Scientist: The target is the F420-non-reducing hydrogenase iron-sulfur subunit D domain-containing protein: MSFEPKLMGFLCNWCSYAGADLAGVSRYQYPPEIRIVKVMCSARVDPDIVLEMFIQGADGVFVGGCHIGDCHYIKGNYYAQQRMKVVKKLLAKCGLELERLRLEWVSASEGERFAKLMTEFTAQVSELGPSPVSGEQPDIKKLKLLFAAKNVVEDVRVRSLLGKYVEFYEKGNVFGRKMSEEELDGLLDSAMDDEFARVNILLAASNKPVSVKELATTLNLPAKRVLQHIVTLKDRDLMKVSRIEGATPFYQSAQSVRIGGE

The starting binder is a nanobody: QLQLQESGPGLVKPSETLSLTCTVSGGSISSFGYAWGWIRQPPGKGLEWIGHILSGRATEYEPSLENRVTISVDTSKNQFSLKLSSVTAADTAVYYCARSKFIYEVDHRGQGTLVTVSS

Modelled complex:
Amino acid sequence: MSFEPKLMGFLCNWCSYAGADLAGVSRYQYPPEIRIVKVMCSARVDPDIVLEMFIQGADGVFVGGCHIGDCHYIKGNYYAQQRMKVVKKLLAKCGLELERLRLEWVSASEGERFAKLMTEFTAQVSELGPSPVSGEQPDIKKLKLLFAAKNVVEDVRVRSLLGKYVEFYEKGNVFGRKMSEEELDGLLDSAMDDEFARVNILLAASNKPVSVKELATTLNLPAKRVLQHIVTLKDRDLMKVSRIEGATPFYQSAQSVRIGGE
Amino acid sequence: QLQLQESGPGLVKPSETLSLTCTVSGGSISSFGYAWGWIRQPPGKGLEWIGHILSGRATEYEPSLENRVTISVDTSKNQFSLKLSSVTAADTAVYYCARSKFIYEVDHRGQGTLVTVSS
Repeated sequence: MSFEPKLMGFLCNWCSYAGADLAGVSRYQYPPEIRIVKVMCSARVDPDIVLEMFIQGADGVFVGGCHIGDCHYIKGNYYAQQRMKVVKKLLAKCGLELERLRLEWVSASEGERFAKLMTEFTAQVSELGPSPVSGEQPDIKKLKLLFAAKNVVEDVRVRSLLGKYVEFYEKGNVFGRKMSEEELDGLLDSAMDDEFARVNILLAASNKPVSVKELATTLNLPAKRVLQHIVTLKDRDLMKVSRIEGATPFYQSAQSVRIGGE
Repeated sequence: QLQLQESGPGLVKPSETLSLTCTVSGGSISSFGYAWGWIRQPPGKGLEWIGHILSGRATEYEPSLENRVTISVDTSKNQFSLKLSSVTAADTAVYYCARSKFIYEVDHRGQGTLVTVSS
């Protein structure tokens, strides 16, 4: 049985889609497995939509934009880079291979290069094999983590931090000396880490009670941080003390069964 | 306006299979980011989670019921169903179908249907 990957391509109208069109007219061949969606600019490819494709079982996603500095919308390719960098970090947290998401720069005149990139991407994903969440029996843990990733990119704080990368590019070194790109990356990573830590605690405690020590080991987090998250989850009625053994409490995820919107 | 409505027999004989259907209207069962599931309330007891299906992709069941429960989806009819095999009097309950937003939070449910297991 040969594996036929499910691939989605989001191509910029002005550059990458025109390059795909040129490839077709010039008879440069690229694999038919790639379903193409035209977008006005690669900066309009929302991380939410990319994550949704993976939730639906896509094996790979390709995003095509203009060369750096050549973007029709001036700053679009720089913004696309930062958004796709965030998606790659989220895929890693979900246990999906980063190579399943590809961002490439292709001009309208590069039909042969477009065909080569599509062939290379298809081969790369074929070698990785099916996404762990594809097919009729997806990995449930990874599917739930992809839902968590989608929730992260929908969070107002995360969206605000992503917007600050555009400010750094536009304002140059003066703004960067007050808050470097590295510091902004750190704040973004912290926000992502907090959301995933809480979701992973819920997942780990869903089938049986767990201690803070067990969670700290499993999640590779300081016990103090785990306890802070547990307090937050208890305040939300998503976690309860199941039992106490000696001085050690054991926590279990609570199923919300509240009915009628209360 | 999303609505969920349970249907199925209200009386089931011991050792037989309890079968219920939830009809979804005002929304799509194929919507992403939701779990569609079943909850029950035995007489004089609290609510018990039975199981759910995550975005039509994967099922999870309460461990004590796992060997007897099947939840399935019919997207063409915008419905999902519950089958609980080998029922006993302990399975007498009001059964609710429900949608959960995010992993565990219920945001919509049906009005419930009483299923009695009796000879």

Where do they meet?

Colleague: Every structure and outcome here is computed rather than measured, so real binding may differ. Numbering runs sequentially along each chain, with no antibody scheme. The binder's CDR loops face target helices carrying Glu52, Gln56, Ile140, Leu143, Lys144, Phe147 and Asn151. CDR3 and the framework also meet a target loop that includes Gln255 through Ile259.

Scientist: Each step alters the best binder so far, the template. What does Tyr104Gly, in CDR3, do to the predicted strength of the complex?

Colleague: It weakens it. Tyr104 rests against target Gln255 and makes a backbone hydrogen bond with Ser256. The glycine variant has no reliable pose, perhaps because removing the ring both costs packing and loosens the loop.

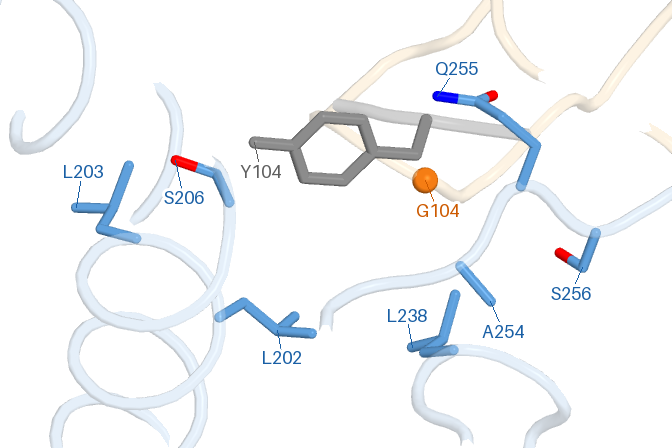
Tyr104Gly, with the old side chain gray, the new residue orange and target residues, including Gln255 and Ser256, blue. Throughout, dashed lines are the polar contacts of just the one model drawn; a bond that most other predictions lack is treated as absent in the text.

Scientist: How would you tag the CDR1 swap Phe32Ser: better, worse or a tie?

Colleague: Better, in the prediction, so it becomes the template. Phe32 lies against target Glu52 and Gln56, whereas serine hydrogen-bonds to Glu52. A small hydroxyl plausibly suits these polar neighbours better than a greasy ring. Elsewhere, binder Lys101 gains a salt bridge to target Glu154, and Tyr104 loses its backbone bond.

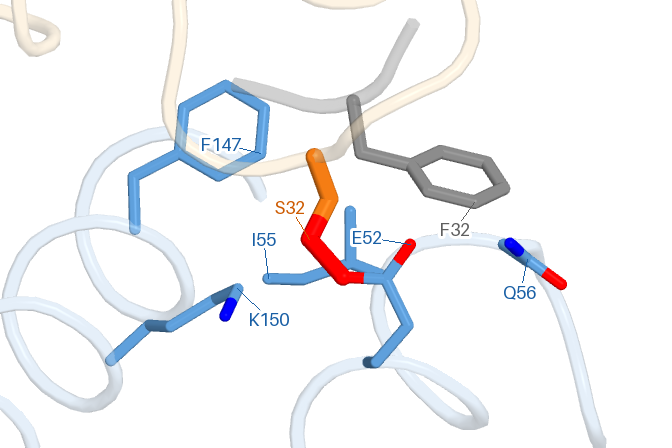
Phe32Ser beside target Glu52, Ile55 and Gln56.

Scientist: What would you expect from His52Phe, in CDR2?

Colleague: Expect weaker binding. Binder His52 only grazes target Gln255, yet the phenylalanine variant cannot be placed with confidence. That slim contact does not explain the loss.

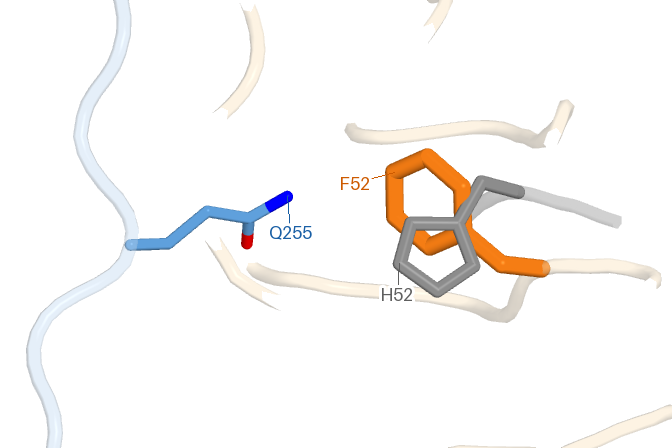
His52Phe near target Gln255.

Scientist: Is Ser55Tyr, also in CDR2, predicted to improve on the template?

Colleague: No, it is roughly equal, and serine stays. Tyrosine turns a glancing contact with target Phe147 into real packing, but binder Val106 loses a backbone bond to target Gly260. The two effects may cancel.

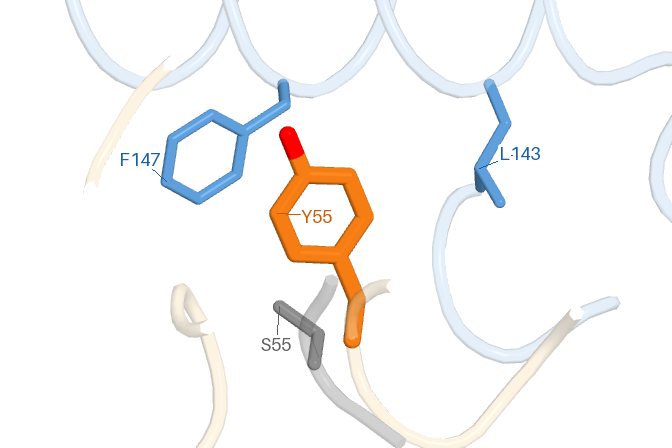
Ser55Tyr with target Leu143 and Phe147.

Scientist: With Ser32 in place, does Tyr104Gly weaken or strengthen the modelled grip?

Colleague: It weakens it. In this template Tyr104 sits against target Asn151, Arg236 and Leu238 and hydrogen-bonds to Glu195. Glycine merely brushes Leu238, and the binder's Lys101 salt bridge disappears too. The position appears to need bulk.

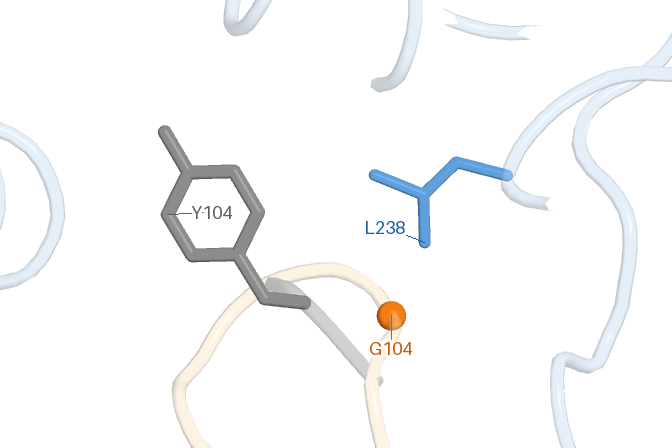
Tyr104Gly near target Leu238, with the old binder laid onto the new pose.

Scientist: What does Phe102Glu, in CDR3, do to the complex?

Colleague: It is predicted to weaken it greatly. Phe102 leans on target Lys144 and Phe147, and with glutamate no dependable pose emerges. A nearby lysine might seem to invite an acid, but the ring probably supplies nonpolar packing that a carboxylate cannot replace.

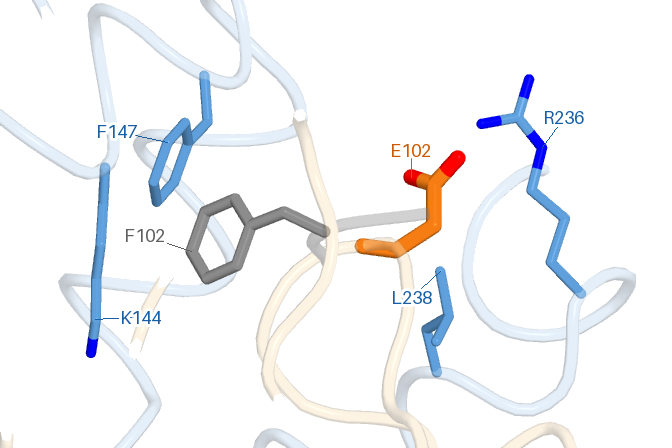
Phe102Glu among target Lys144, Phe147, Arg236 and Leu238.

Scientist: Better, worse or a tie for Tyr104Val?

Colleague: Worse, as computed. Valine touches target Gln255 in place of tyrosine's broader contacts, and binder Phe102 moves from target Lys144 and Phe147 to Asn151. A small hydrophobic side chain seems insufficient, so the template still carries only Phe32Ser.

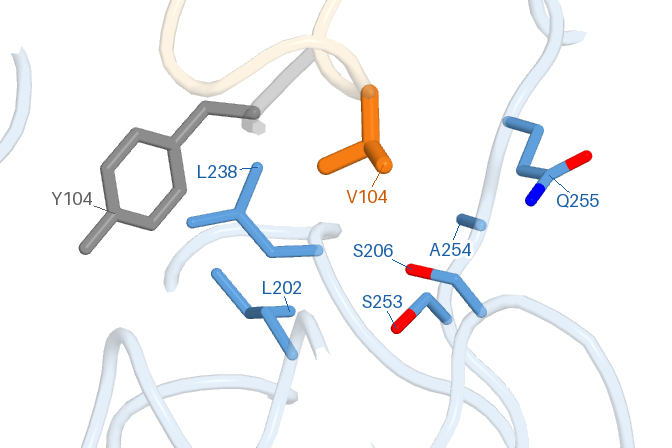
Tyr104Val near target Leu238 and Gln255, with the old binder laid onto the new pose.

Scientist: What should I expect from Ser55Arg + Ala58Tyr + Tyr104Phe, spanning CDR2 and CDR3?

Colleague: Expect much stronger binding, and all three enter the template. The pose shifts. Where serine only skims target Phe147, Arg55 lies along target Ile55 and Leu143 and hydrogen-bonds to the backbones of Ile55 and Val133, taking over from binder Arg57. Tyr58 extends alanine's contact with target Ile140 to Pro138 and Leu143. Phe104 leaves tyrosine's largely polar partners for target Leu202, Leu203 and Ser206, and pairs its backbone with Ser256.

In CDR1, Ser32 gains hydrogen bonds to target Gln56 and Lys150, and Gly33 to target Asn151. This step alone cannot divide the credit among the swaps.

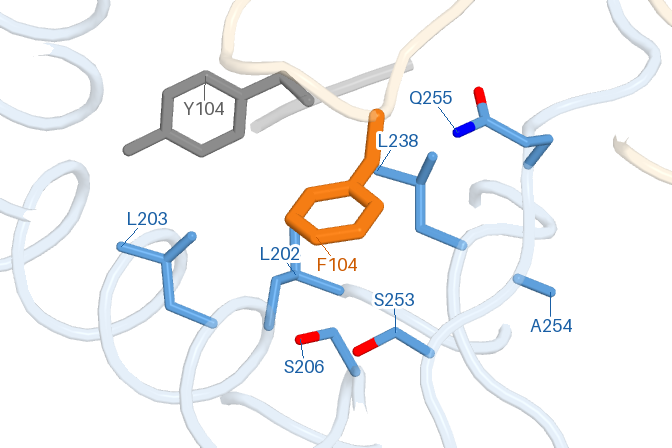
Tyr104Phe near target Leu202, Leu203 and Ser206, with the old binder laid onto the new pose.

Scientist: Is the reversal Phe104Tyr a predicted improvement?

Colleague: No, a large step backward. Tyrosine keeps target Leu202 and the Ser256 bond, but leaves Leu203 and Ser206 and hydrogen-bonds to Lys144. Binder Gly33 and Phe102 lose their backbone bonds to target Asn151. Only a hydroxyl differs, which suggests that the leucine patch prefers a wholly nonpolar ring.

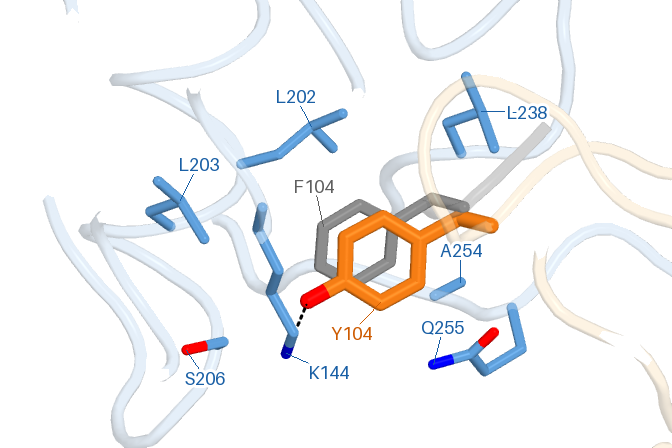
Phe104Tyr with target Lys144, Leu202, Leu203 and Gln255.

Scientist: Does Tyr34His, in CDR1, loosen or tighten the grip?

Colleague: It loosens the predicted grip sharply. Tyr34 hydrogen-bonds to target Glu154, while histidine makes only faint contact with Phe147 and Lys150. Binder Ser32 also loses its hold on target Glu52, Ile55 and Gln56. Histidine is probably too short to reach the acid and steady the loop.

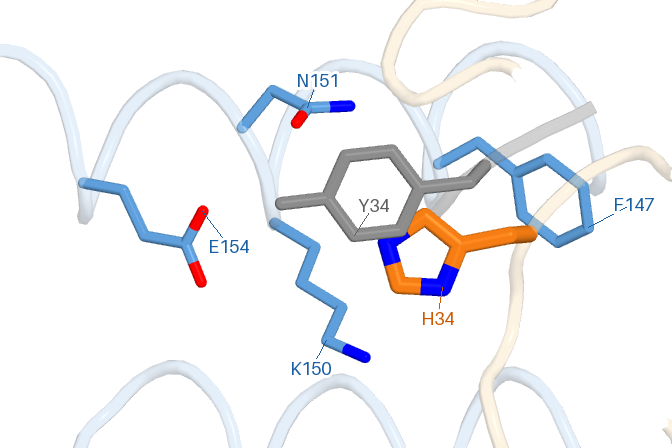
Tyr34His beside target Phe147, Lys150 and Glu154.

Scientist: Next door, what does Gly33Met do to the strength of the complex?

Colleague: It lowers the computed strength a great deal. Glycine's backbone bond to target Asn151 gives way to methionine packing against Glu52, Ile55 and Lys150. CDR2 picks up contacts with target Glu136, but binder Ser32 again loses the same partners. The added side chain seems to take the space Ser32 needs.

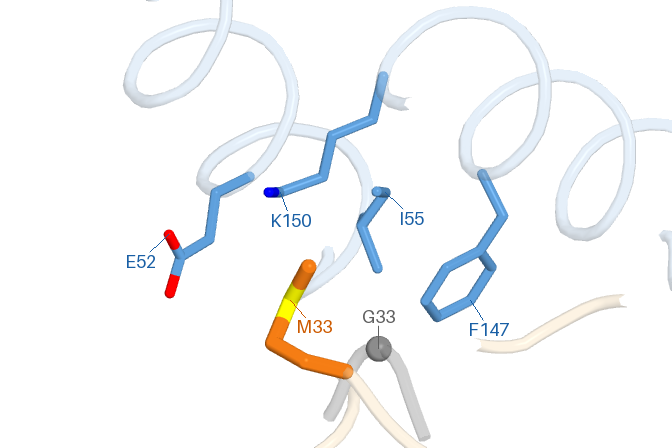
Gly33Met near target Glu52, Ile55 and Lys150, with the old binder laid onto the new pose.

Scientist: Which tag does the reversal Tyr58Ala get?

Colleague: Far worse, by prediction. Tyrosine covers target Pro138, Ile140 and Leu143, whereas alanine scarcely reaches Ile140. Binder Arg55 picks up target Pro138, but Phe102 in CDR3 loses target Val152 and Val199. So Tyr58 matters in this template, perhaps by covering nonpolar surface and supporting the pose.

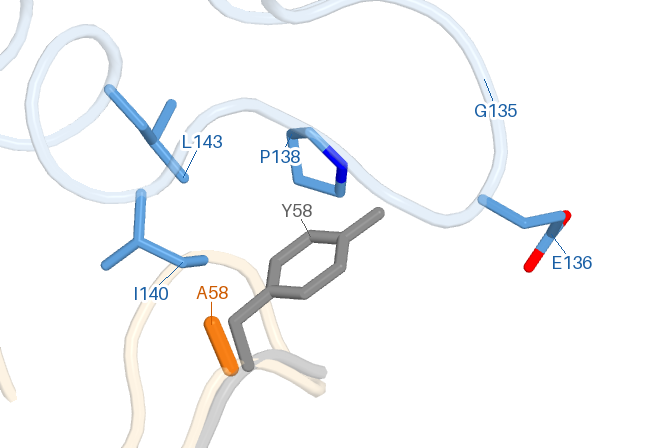
Tyr58Ala with target Pro138, Ile140 and Leu143.

Scientist: What would you expect of Leu54Val + Tyr58Asn + Val106Pro?

Colleague: Expect much weaker binding. In the template's CDR2, Leu54 rests on target Lys144 and Phe147 and Tyr58 on its nonpolar patch, while Val106 in CDR3 touches target Ser256. The variant has no trustworthy pose. Smaller side chains may cost packing and proline may distort the loop, but no single swap can be blamed.

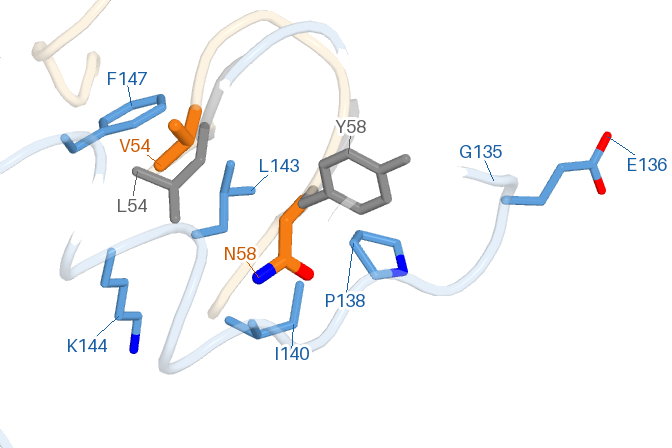
Leu54Val and Tyr58Asn near target Ile140, Lys144 and Phe147, with the variant laid onto the earlier design's pose.

Scientist: Does the prediction put Phe104Asn ahead of the template?

Colleague: No, far behind. Asparagine keeps the backbone bond to target Ser256, adds one to Ala254 and touches Gln255, but abandons Leu202, Leu203 and Ser206. Binder Gly33 and Phe102 also lose their bonds to target Asn151. A new hydrogen bond apparently cannot repay the loss of the ring.

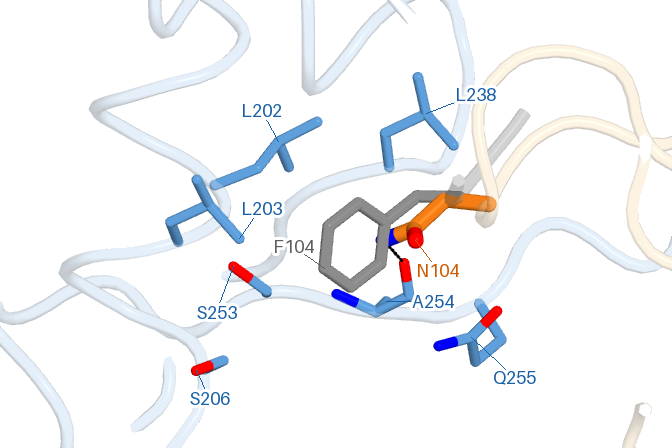
Phe104Asn beside target Leu202, Leu203, Ala254 and Gln255.

Scientist: Does Val106Trp weaken or strengthen the grip?

Colleague: It weakens it severely in the model. Valine sits against target Ser256, while tryptophan bonds to that residue backbone to backbone and lies on Val257. Over in CDR1, Ser32 loses contacts with target Ile55, Gln56 and Lys150. Bulk at one edge of the site may unseat the other.

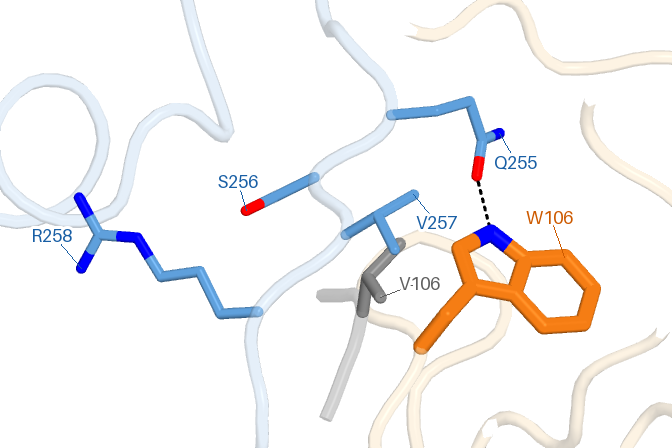
Val106Trp along target Gln255, Ser256, Val257 and Arg258.

Scientist: What does Lys101Glu, in CDR3, do to the complex?

Colleague: It greatly reduces its predicted strength. Lys101 hardly touches target Asn151 here, and the variant yields no convincing pose, so direct contacts say little. Repulsion from target Glu154, the lysine's partner in an earlier template, is one possibility.

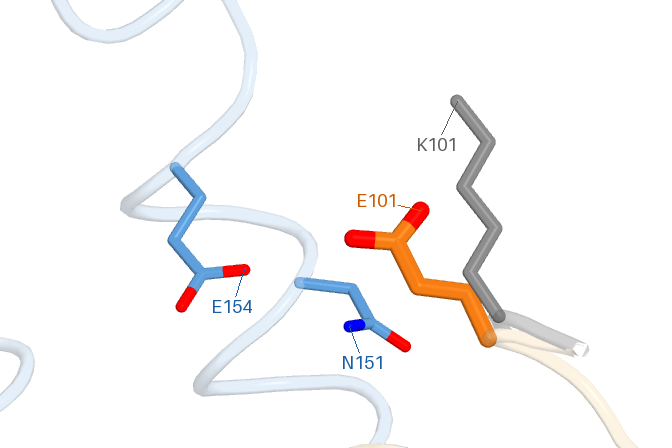
Lys101Glu near target Asn151 and Glu154, with the variant laid onto the earlier design's pose.

Scientist: Better, worse or a tie for Arg57Asp, in CDR2?

Colleague: Better, as predicted, and it joins the template. Arg57 forms a salt bridge with target Glu136, while aspartate has no lasting target contact. Binder Arg55 gains packing against target Phe147, though Tyr58 lets go of target Pro138 and Leu143. These contacts do not clearly explain the gain. Removing a positive charge close to Arg55 might help that residue settle.

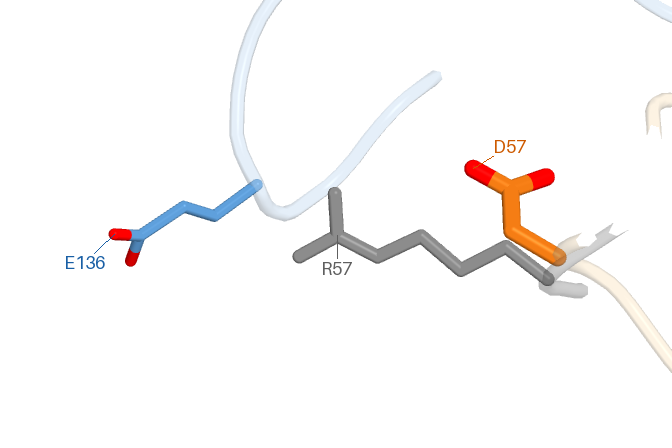
Arg57Asp near target Glu136.

Scientist: Which design ranks highest overall?

Colleague: The one carrying Phe32Ser + Ser55Arg + Arg57Asp + Ala58Tyr + Tyr104Phe. It is predicted to bind far better than the start, with a confidently modelled interface.

Its sequence is: QLQLQESGPGLVKPSETLSLTCTVSGGSISSSGYAWGWIRQPPGKGLEWIGHILRGDYTEYEPSLENRVTISVDTSKNQFSLKLSSVTAADTAVYYCARSKFIFEVDHRGQGTLVTVSS

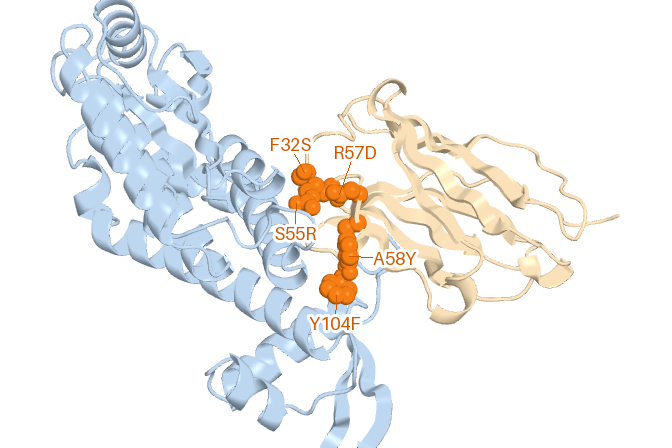
The whole final complex, with the target pale blue, the binder pale orange and side chains that differ from the start as orange spheres.

Scientist: So what does this target want from a binder?

Colleague: The predictions favor two nonpolar rings in CDR3: Phe104 against target Leu202 and Leu203, and Phe102 against target Ala148, Val152 and Val199. Their backbones bond to target Ser256 and Asn151, respectively. In CDR1 they favor a small polar Ser32 by target Glu52 and Gln56, glycine at 33, and a Tyr34 long enough to reach target Glu154.

In CDR2 they favor a ring at 58 over target Ile140, and aspartate over arginine at 57. The best design also has Arg55 reaching the target backbone and Leu54 on target Lys144 and Phe147, though neither residue's contribution is isolated. Framework Ile39, Leu47 and Trp49 support the target loop around Gln255 and Val257.

The predictions argue against glutamate at binder positions 101 or 102, added bulk at 33 or 106, phenylalanine at 52, and shorter side chains at 34, 58 or 104. At 104, even an extra hydroxyl is disfavored. Several low-ranking variants gain a local contact while losing others across the site, so judge each swap by the whole interface.